Designing a minibinder against a Deltaproteobacteria PIN domain protein

The target is a PIN domain-containing protein from a Deltaproteobacteria bacterium.

Target sequence: MKIFFDTNVLIAAFIVRGTCSELFDHCLVEHKIYISQWVLDELYEKLVRKFCFPKAKVDQIVSFICKNTEMITYTPLSTPICRDSDDDHVLASAVSGNVDCLISGDEDLLVLKNFQGLPIIRPGDFWRFEKEKTGL

Starting binder sequence: MSAYEWYERALRELLEEFADKMSPEKRKKVEILIDVMFLIVGPEEIDEEYADLIVRMMKMALGDDPKYAAFIRELERLRDIAKERIKAARAARQ

This is the structural model for those sequences.
């Protein structure tokens, strides 16, 4: 499957061992992870500025992600959809990539449930979604 | 050398030893898992439960193919050694 990760799920994967890190590891090897430049730039900024990671470690994380994920070029949405305009960039990215789902913990995205045929699901619900889609 | 440095090195050496016996696809999956799992957890954070998780993730990536049985046995052997080194390092800090 083609899986789009929102920024906060990616951040959670690298902050603490848990659901998001295991999900990220699984999707890296069993699926194809898609991101956009918006997501990557936001990831870098938050890890450096908000979470105060050493710049050298953030460079390693970003380099790893660039090497092992698919970069989407996206067109902005024609109208505002989300309360937070930053979420519209994530939504536009996932739609433009023609991905199978968007994984997010953001309630402003999750409330949409499905946008233009794109399922928006919680990290914890991915395993049920995977089973339903692949019959595993 | 720390248990973390030893374990990462041991896993990479094992992968190189078995490279000719693995499909290019499976070899790449194992390499990605080594890269990401030692990026997420650093030397201060590695524990025995994480060593178990590494092997579980690799078994999931390799599947039930008997072709990888020897490699999986070596993964389990290295995990058991890594656990002993982690345990010893923790005891020394107390």

Every structure and outcome here is a computed prediction about the binding interface, and none has been measured.

The first design makes the change V36A in the binder's second helix, and its predicted affinity stands above that of the starting sequence. The valine rests against target F24, D25, L28 and F64, while the alanine keeps only F64. Elsewhere, binder V41 picks up a contact with target R17. One reading is that the branched valine is a little too big here, and a lone methyl group lets the helix settle better. This design becomes the parent, the best so far and the base for further changes.

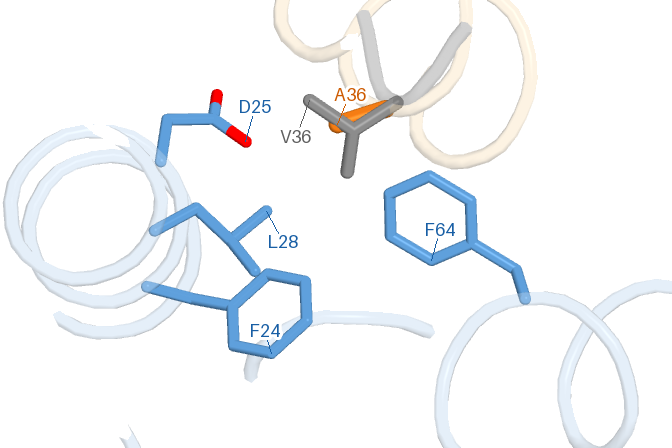
V36A with target F24, D25, L28 and F64, showing the old side chain in gray, the new one in orange and the target's residues in blue. Dashes in these pictures mark polar contacts in a single prediction; some don't hold up in repeat predictions, and the text doesn't count them.

If I32G goes ahead, one turn earlier on that helix, the parent is predicted to be by far the better binder. The isoleucine lies against target L28, and with glycine the model finds no reliable placement for the binder. Glycine removes the hydrophobic side chain and also tends to destabilize a helix, so either effect could be responsible. I32 stays.

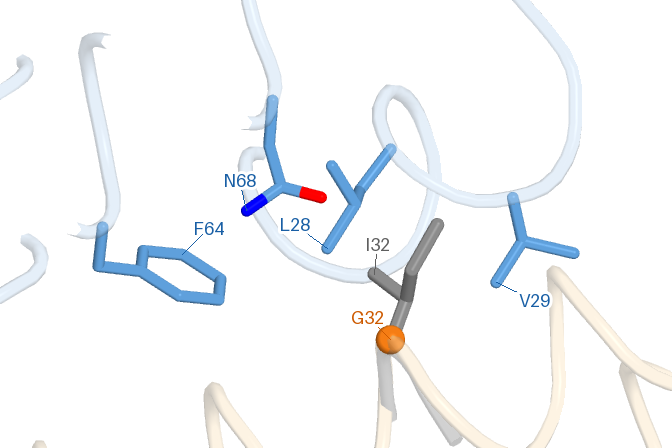
I32G with target L28, V29, F64 and N68.

With L53E, in the binder's third helix, the modelled grip on the target neither tightens nor loosens appreciably. The leucine leans on target E22, so the glutamate puts two negative charges close together. Meanwhile, binder R56 forms a salt bridge to that same E22. The repulsion and the new attraction may roughly cancel, and the change is not kept.

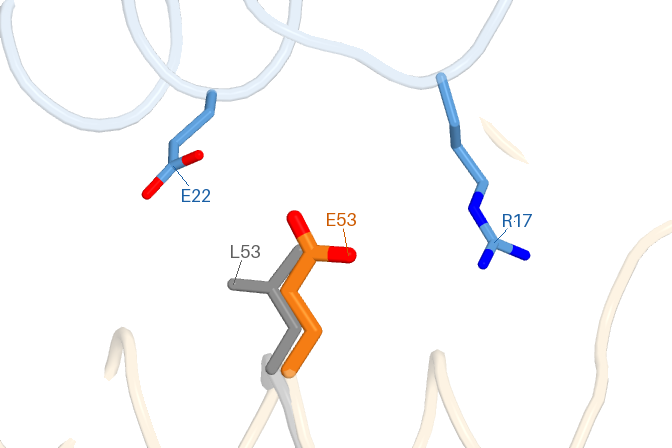
L53E with target R17 and E22.

Predicted affinity after L39I, in the second helix, falls below the parent's. The leucine nestles among target F14, Q60, I61 and F64, with a hydrogen bond involving the backbone to target K57. Isoleucine retains all of this except I61. The two side chains are the same size, but isoleucine branches nearer the backbone, which probably suits this largely hydrophobic patch less well. The parent keeps its leucine.

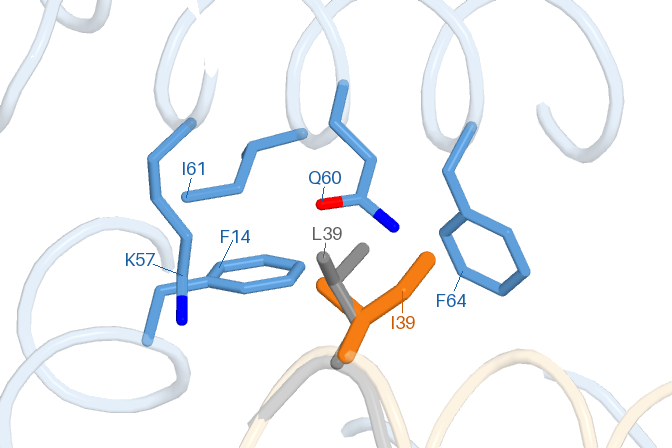
L39I with target F14, K57, Q60, I61 and F64.

Swap in M57L on the third helix, and the parent is expected to remain the better binder. The methionine lies across target D25 and H26, whereas leucine only grazes D25. A new hydrogen bond from binder K29 to the backbone of target V29 does not make up the difference. This position seems to need a long, flexible side chain to reach the target, so the leucine is dropped.

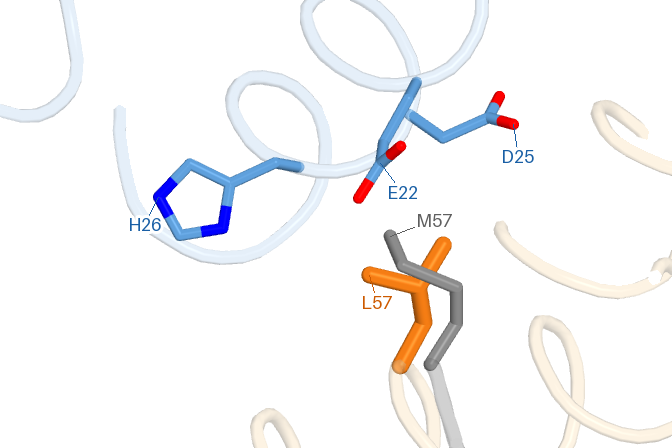
M57L with target E22, D25 and H26.

The predicted grip of the I32V variant is much the same as the parent's. Valine still meets target L28, and contacts appear elsewhere between binder L39 and target K57, and between binder M60 and target H26. Set beside the glycine result, this suggests that position 32 can spare one carbon as long as a hydrophobic side chain remains. With no clear gain, the parent is unchanged.

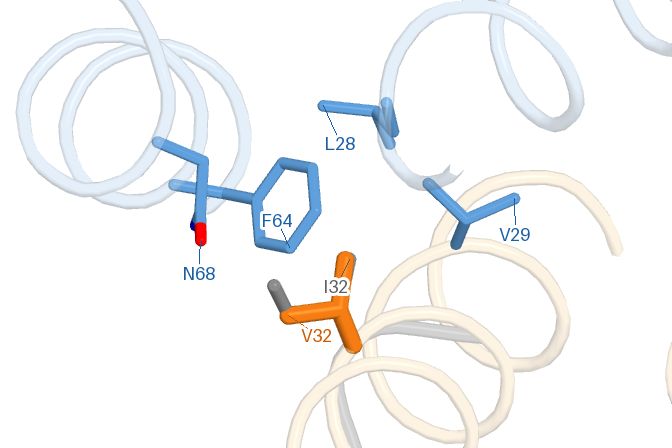
I32V with target L28, V29, F64 and N68.

After K29R, in the second helix, computed affinity sits below that of the parent. Both lysine and arginine lie against target V29 and form a salt bridge with target E30, and the variant even adds a contact between binder M60 and target H26. The contacts do not explain the loss. The binder keeps K29.

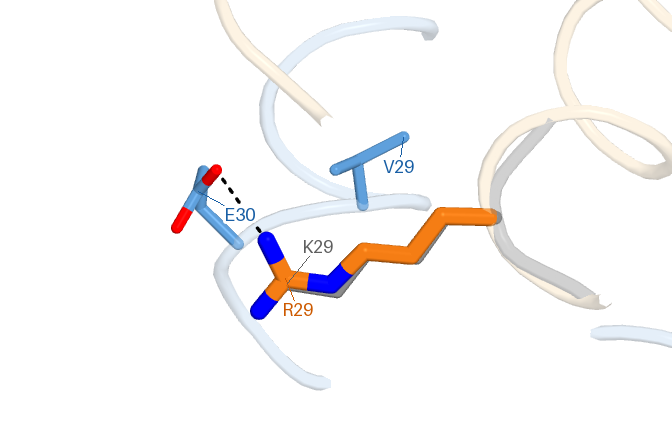
K29R with target V29 and E30.

Make E49D in the third helix, and the parent is predicted to be roughly matched as a binder. The glutamate forms a salt bridge with R17 in a target loop, while aspartate, one carbon shorter, hardly reaches it. That bridge apparently matters little, perhaps because binder D47 already offers the same arginine a negative charge. The change is not carried forward.

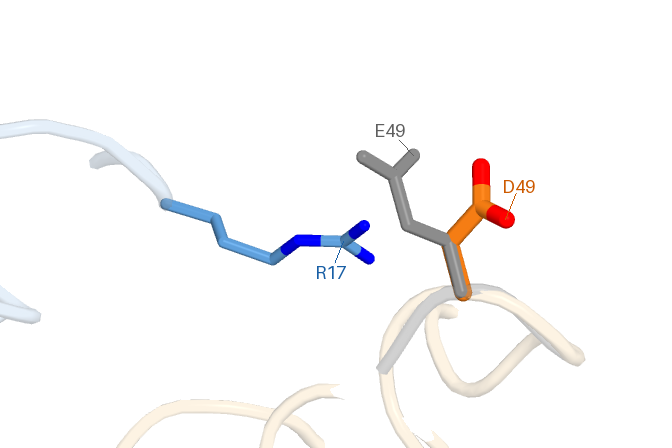
E49D with target R17.

The next design combines K29L with A61I in the third helix, and its predicted grip loosens sharply. In the parent, K29 contacts target V29 and pairs with target E30, while A61 just brushes those same two residues. The variant has no dependable bound arrangement from which to read new contacts. Removing the positive charge could hurt, as could adding bulk next to it, and this design cannot separate the two. Neither is kept.

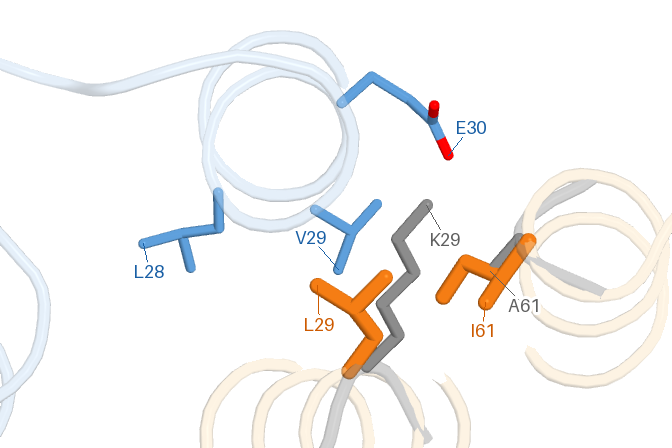
K29L and A61I, laid onto the parent's pose, with target L28, V29 and E30.

Modelled affinity after I40A, in the second helix, is about level with the parent's. The isoleucine sits on target F14 and S21, whereas alanine makes only glancing contact with target A13 and F14. Binder L39 also gains a contact with target K57. Since most of the side chain can go at no clear cost, its hydrophobic bulk probably contributes little here. The parent stays as it is.

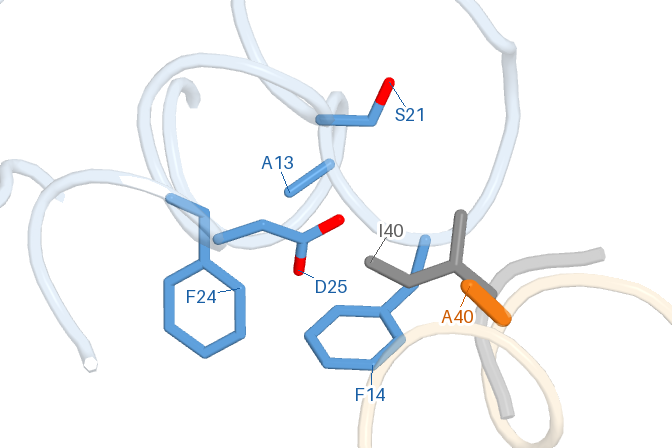
I40A with target A13, F14, S21, F24 and D25.

If D35E in the second helix and L53N in the third go in together, the parent is predicted to be outperformed. Like the aspartate, E35 lies against target F64, but the longer side chain also forms a salt bridge with target K67. N53 has only faint contact with target E22, where the leucine used to rest, and binder R56 again pairs with E22. Unlike the earlier glutamate, asparagine allows that pairing without bringing a repelling charge. Either change could account for the gain, since neither is tested alone. Both go into the new parent.

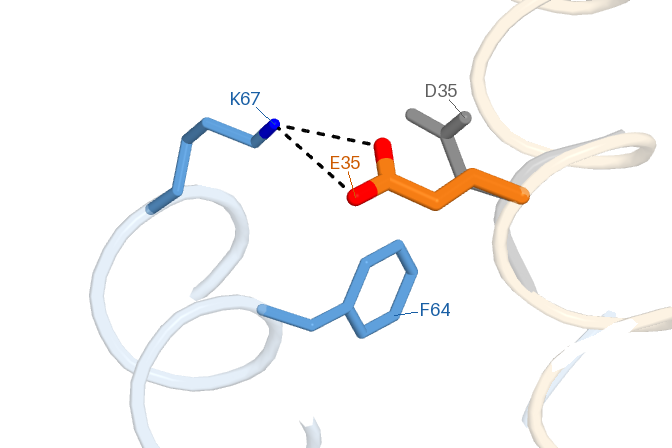
D35E with target F64 and K67.

With I40R, the predicted grip on the target tightens. Where isoleucine touches target F14 and S21, arginine keeps S21, donates a hydrogen bond to the backbone of target A13 and forms a salt bridge with target D25. The likely lesson is that this site has polar partners which neither isoleucine nor alanine can use. The gain comes despite the loss of the bridge from binder E49 to target R17, in line with the E49D result. R40 joins the parent.

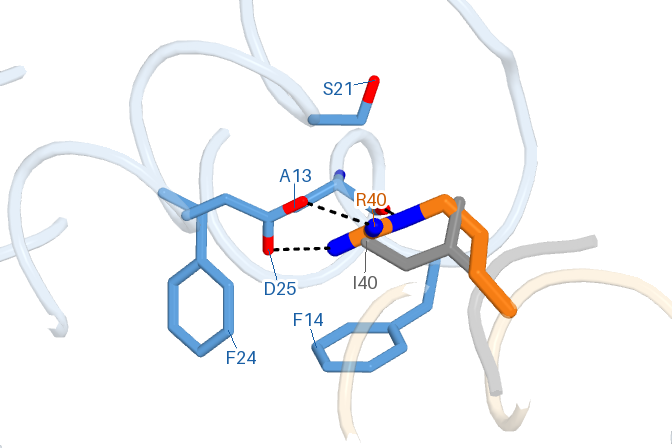
I40R with target A13, F14, S21, F24 and D25.

Predicted affinity after A61I, this time on its own, stands far below the parent's. The alanine scarcely meets target V29 and E30. Isoleucine does press against V29, but binder I32 and L33 both lose their contact with that residue. The larger side chain seems to act as a wedge, gaining a contact for itself while displacing the second helix. It could therefore explain the earlier K29L and A61I result, although the effect of K29L remains unknown. A61 stays.

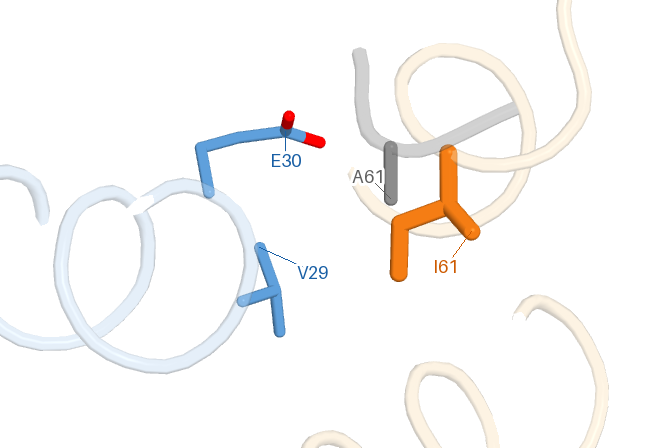
A61I with target V29 and E30.

Should M57Y go ahead, the parent is expected to be much the stronger binder. In the current parent, the methionine spans target E22, D25 and H26. Tyrosine holds on to E22 alone, and binder I32 loses touch with target V29. A broad, rigid ring probably cannot follow the surface as methionine does, which fits the need for flexibility suggested by leucine. The tyrosine is discarded.

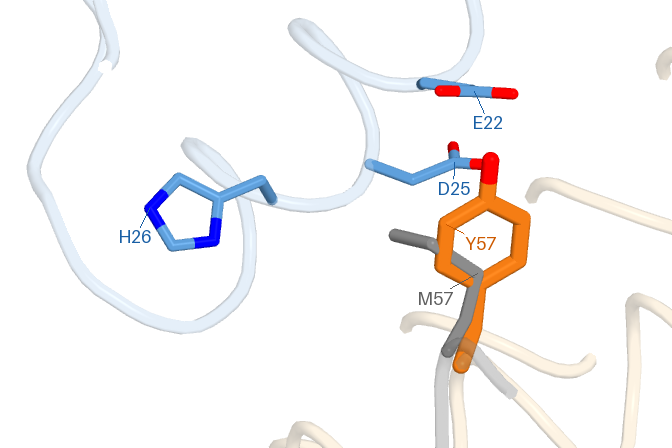
M57Y with target E22, D25 and H26.

With L33M in the second helix and D47F in the loop that follows it, the modelled grip loosens greatly. L33 lies on target D25 and V29, while methionine keeps only V29. D47 forms a salt bridge with target R17, while phenylalanine finds no stable partner on the target. Binder R40 also trades target S21 for F14. With the E49 bridge already gone, giving up the one from D47 may be costly, but the poorer packing at position 33 could matter as well. Neither change is kept.

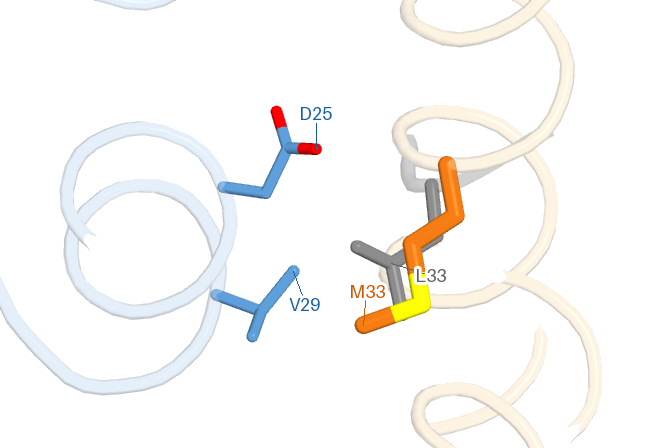
L33M with target D25 and V29.

Computed affinity after M57K rises above that of the parent. The binder's new lysine gives up the methionine's contact with target H26, but it still lies along D25 and forms salt bridges with both E22 and D25. Lysine is long and flexible like methionine and adds a positive tip, which plausibly suits this acidic patch better than any neutral residue tried. Binder R40 gains target F14. Binder I32 loses target V29, just as with tyrosine, so that loss alone is unlikely to explain the tyrosine result. The lysine is kept.

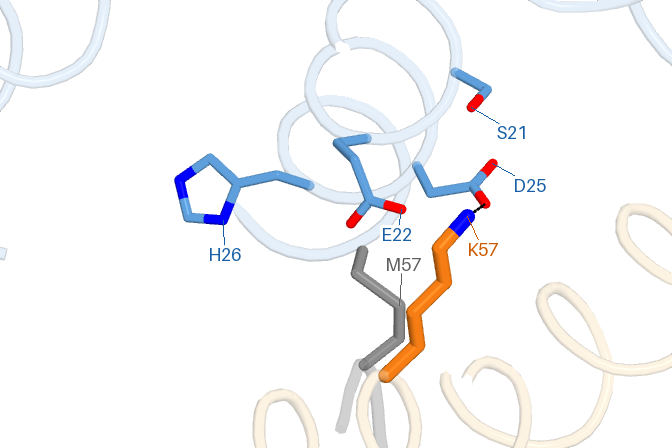
M57K with target S21, E22, D25 and H26.

That design is the best overall. It carries D35E, V36A, I40R, L53N and M57K, has a confidently modelled interface, and is predicted to bind far better than the starting sequence.

Final binder sequence: MSAYEWYERALRELLEEFADKMSPEKRKKVEILIEAMFLRVGPEEIDEEYADNIVRKMKMALGDDPKYAAFIRELERLRDIAKERIKAARAARQ

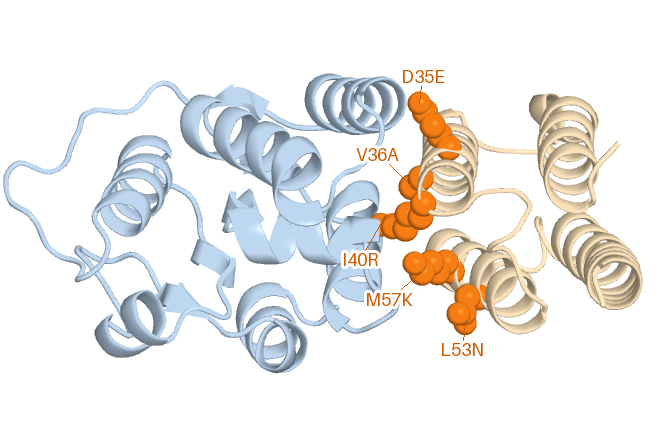
The whole final complex, with the target in pale blue, the binder in pale orange and the side chains that differ from the start as orange spheres.

For this target, the predictions favor a closely fitted hydrophobic core surrounded by complementary charges. The binder's second helix supplies the core, with leucine at 39 against target F14, I61 and F64, a small alanine at 36 beside F64, and isoleucine or valine at 32 against L28. Leucine at 33 covers target D25 and V29, though its contribution is never isolated.

Around that core, the predictions favor long, positive side chains facing the target's acids: binder R40 and K57 toward D25, R56 and K57 toward E22, and K29 toward E30. The target's positive residues are met by binder E35 at K67 and binder D47 at R17, where binder Y50 also rests. Support for E35, N53 and D47 comes only from paired changes, while the bridge from binder E49 looks dispensable.

The binder changes that the predictions argue against are glycine at 32, isoleucine in place of the small alanine at 61, leucine or tyrosine at 57, and L33M combined with D47F. Even the conservative swaps L39I and K29R lower predicted affinity, so similar chemistry is no guarantee of a similar result.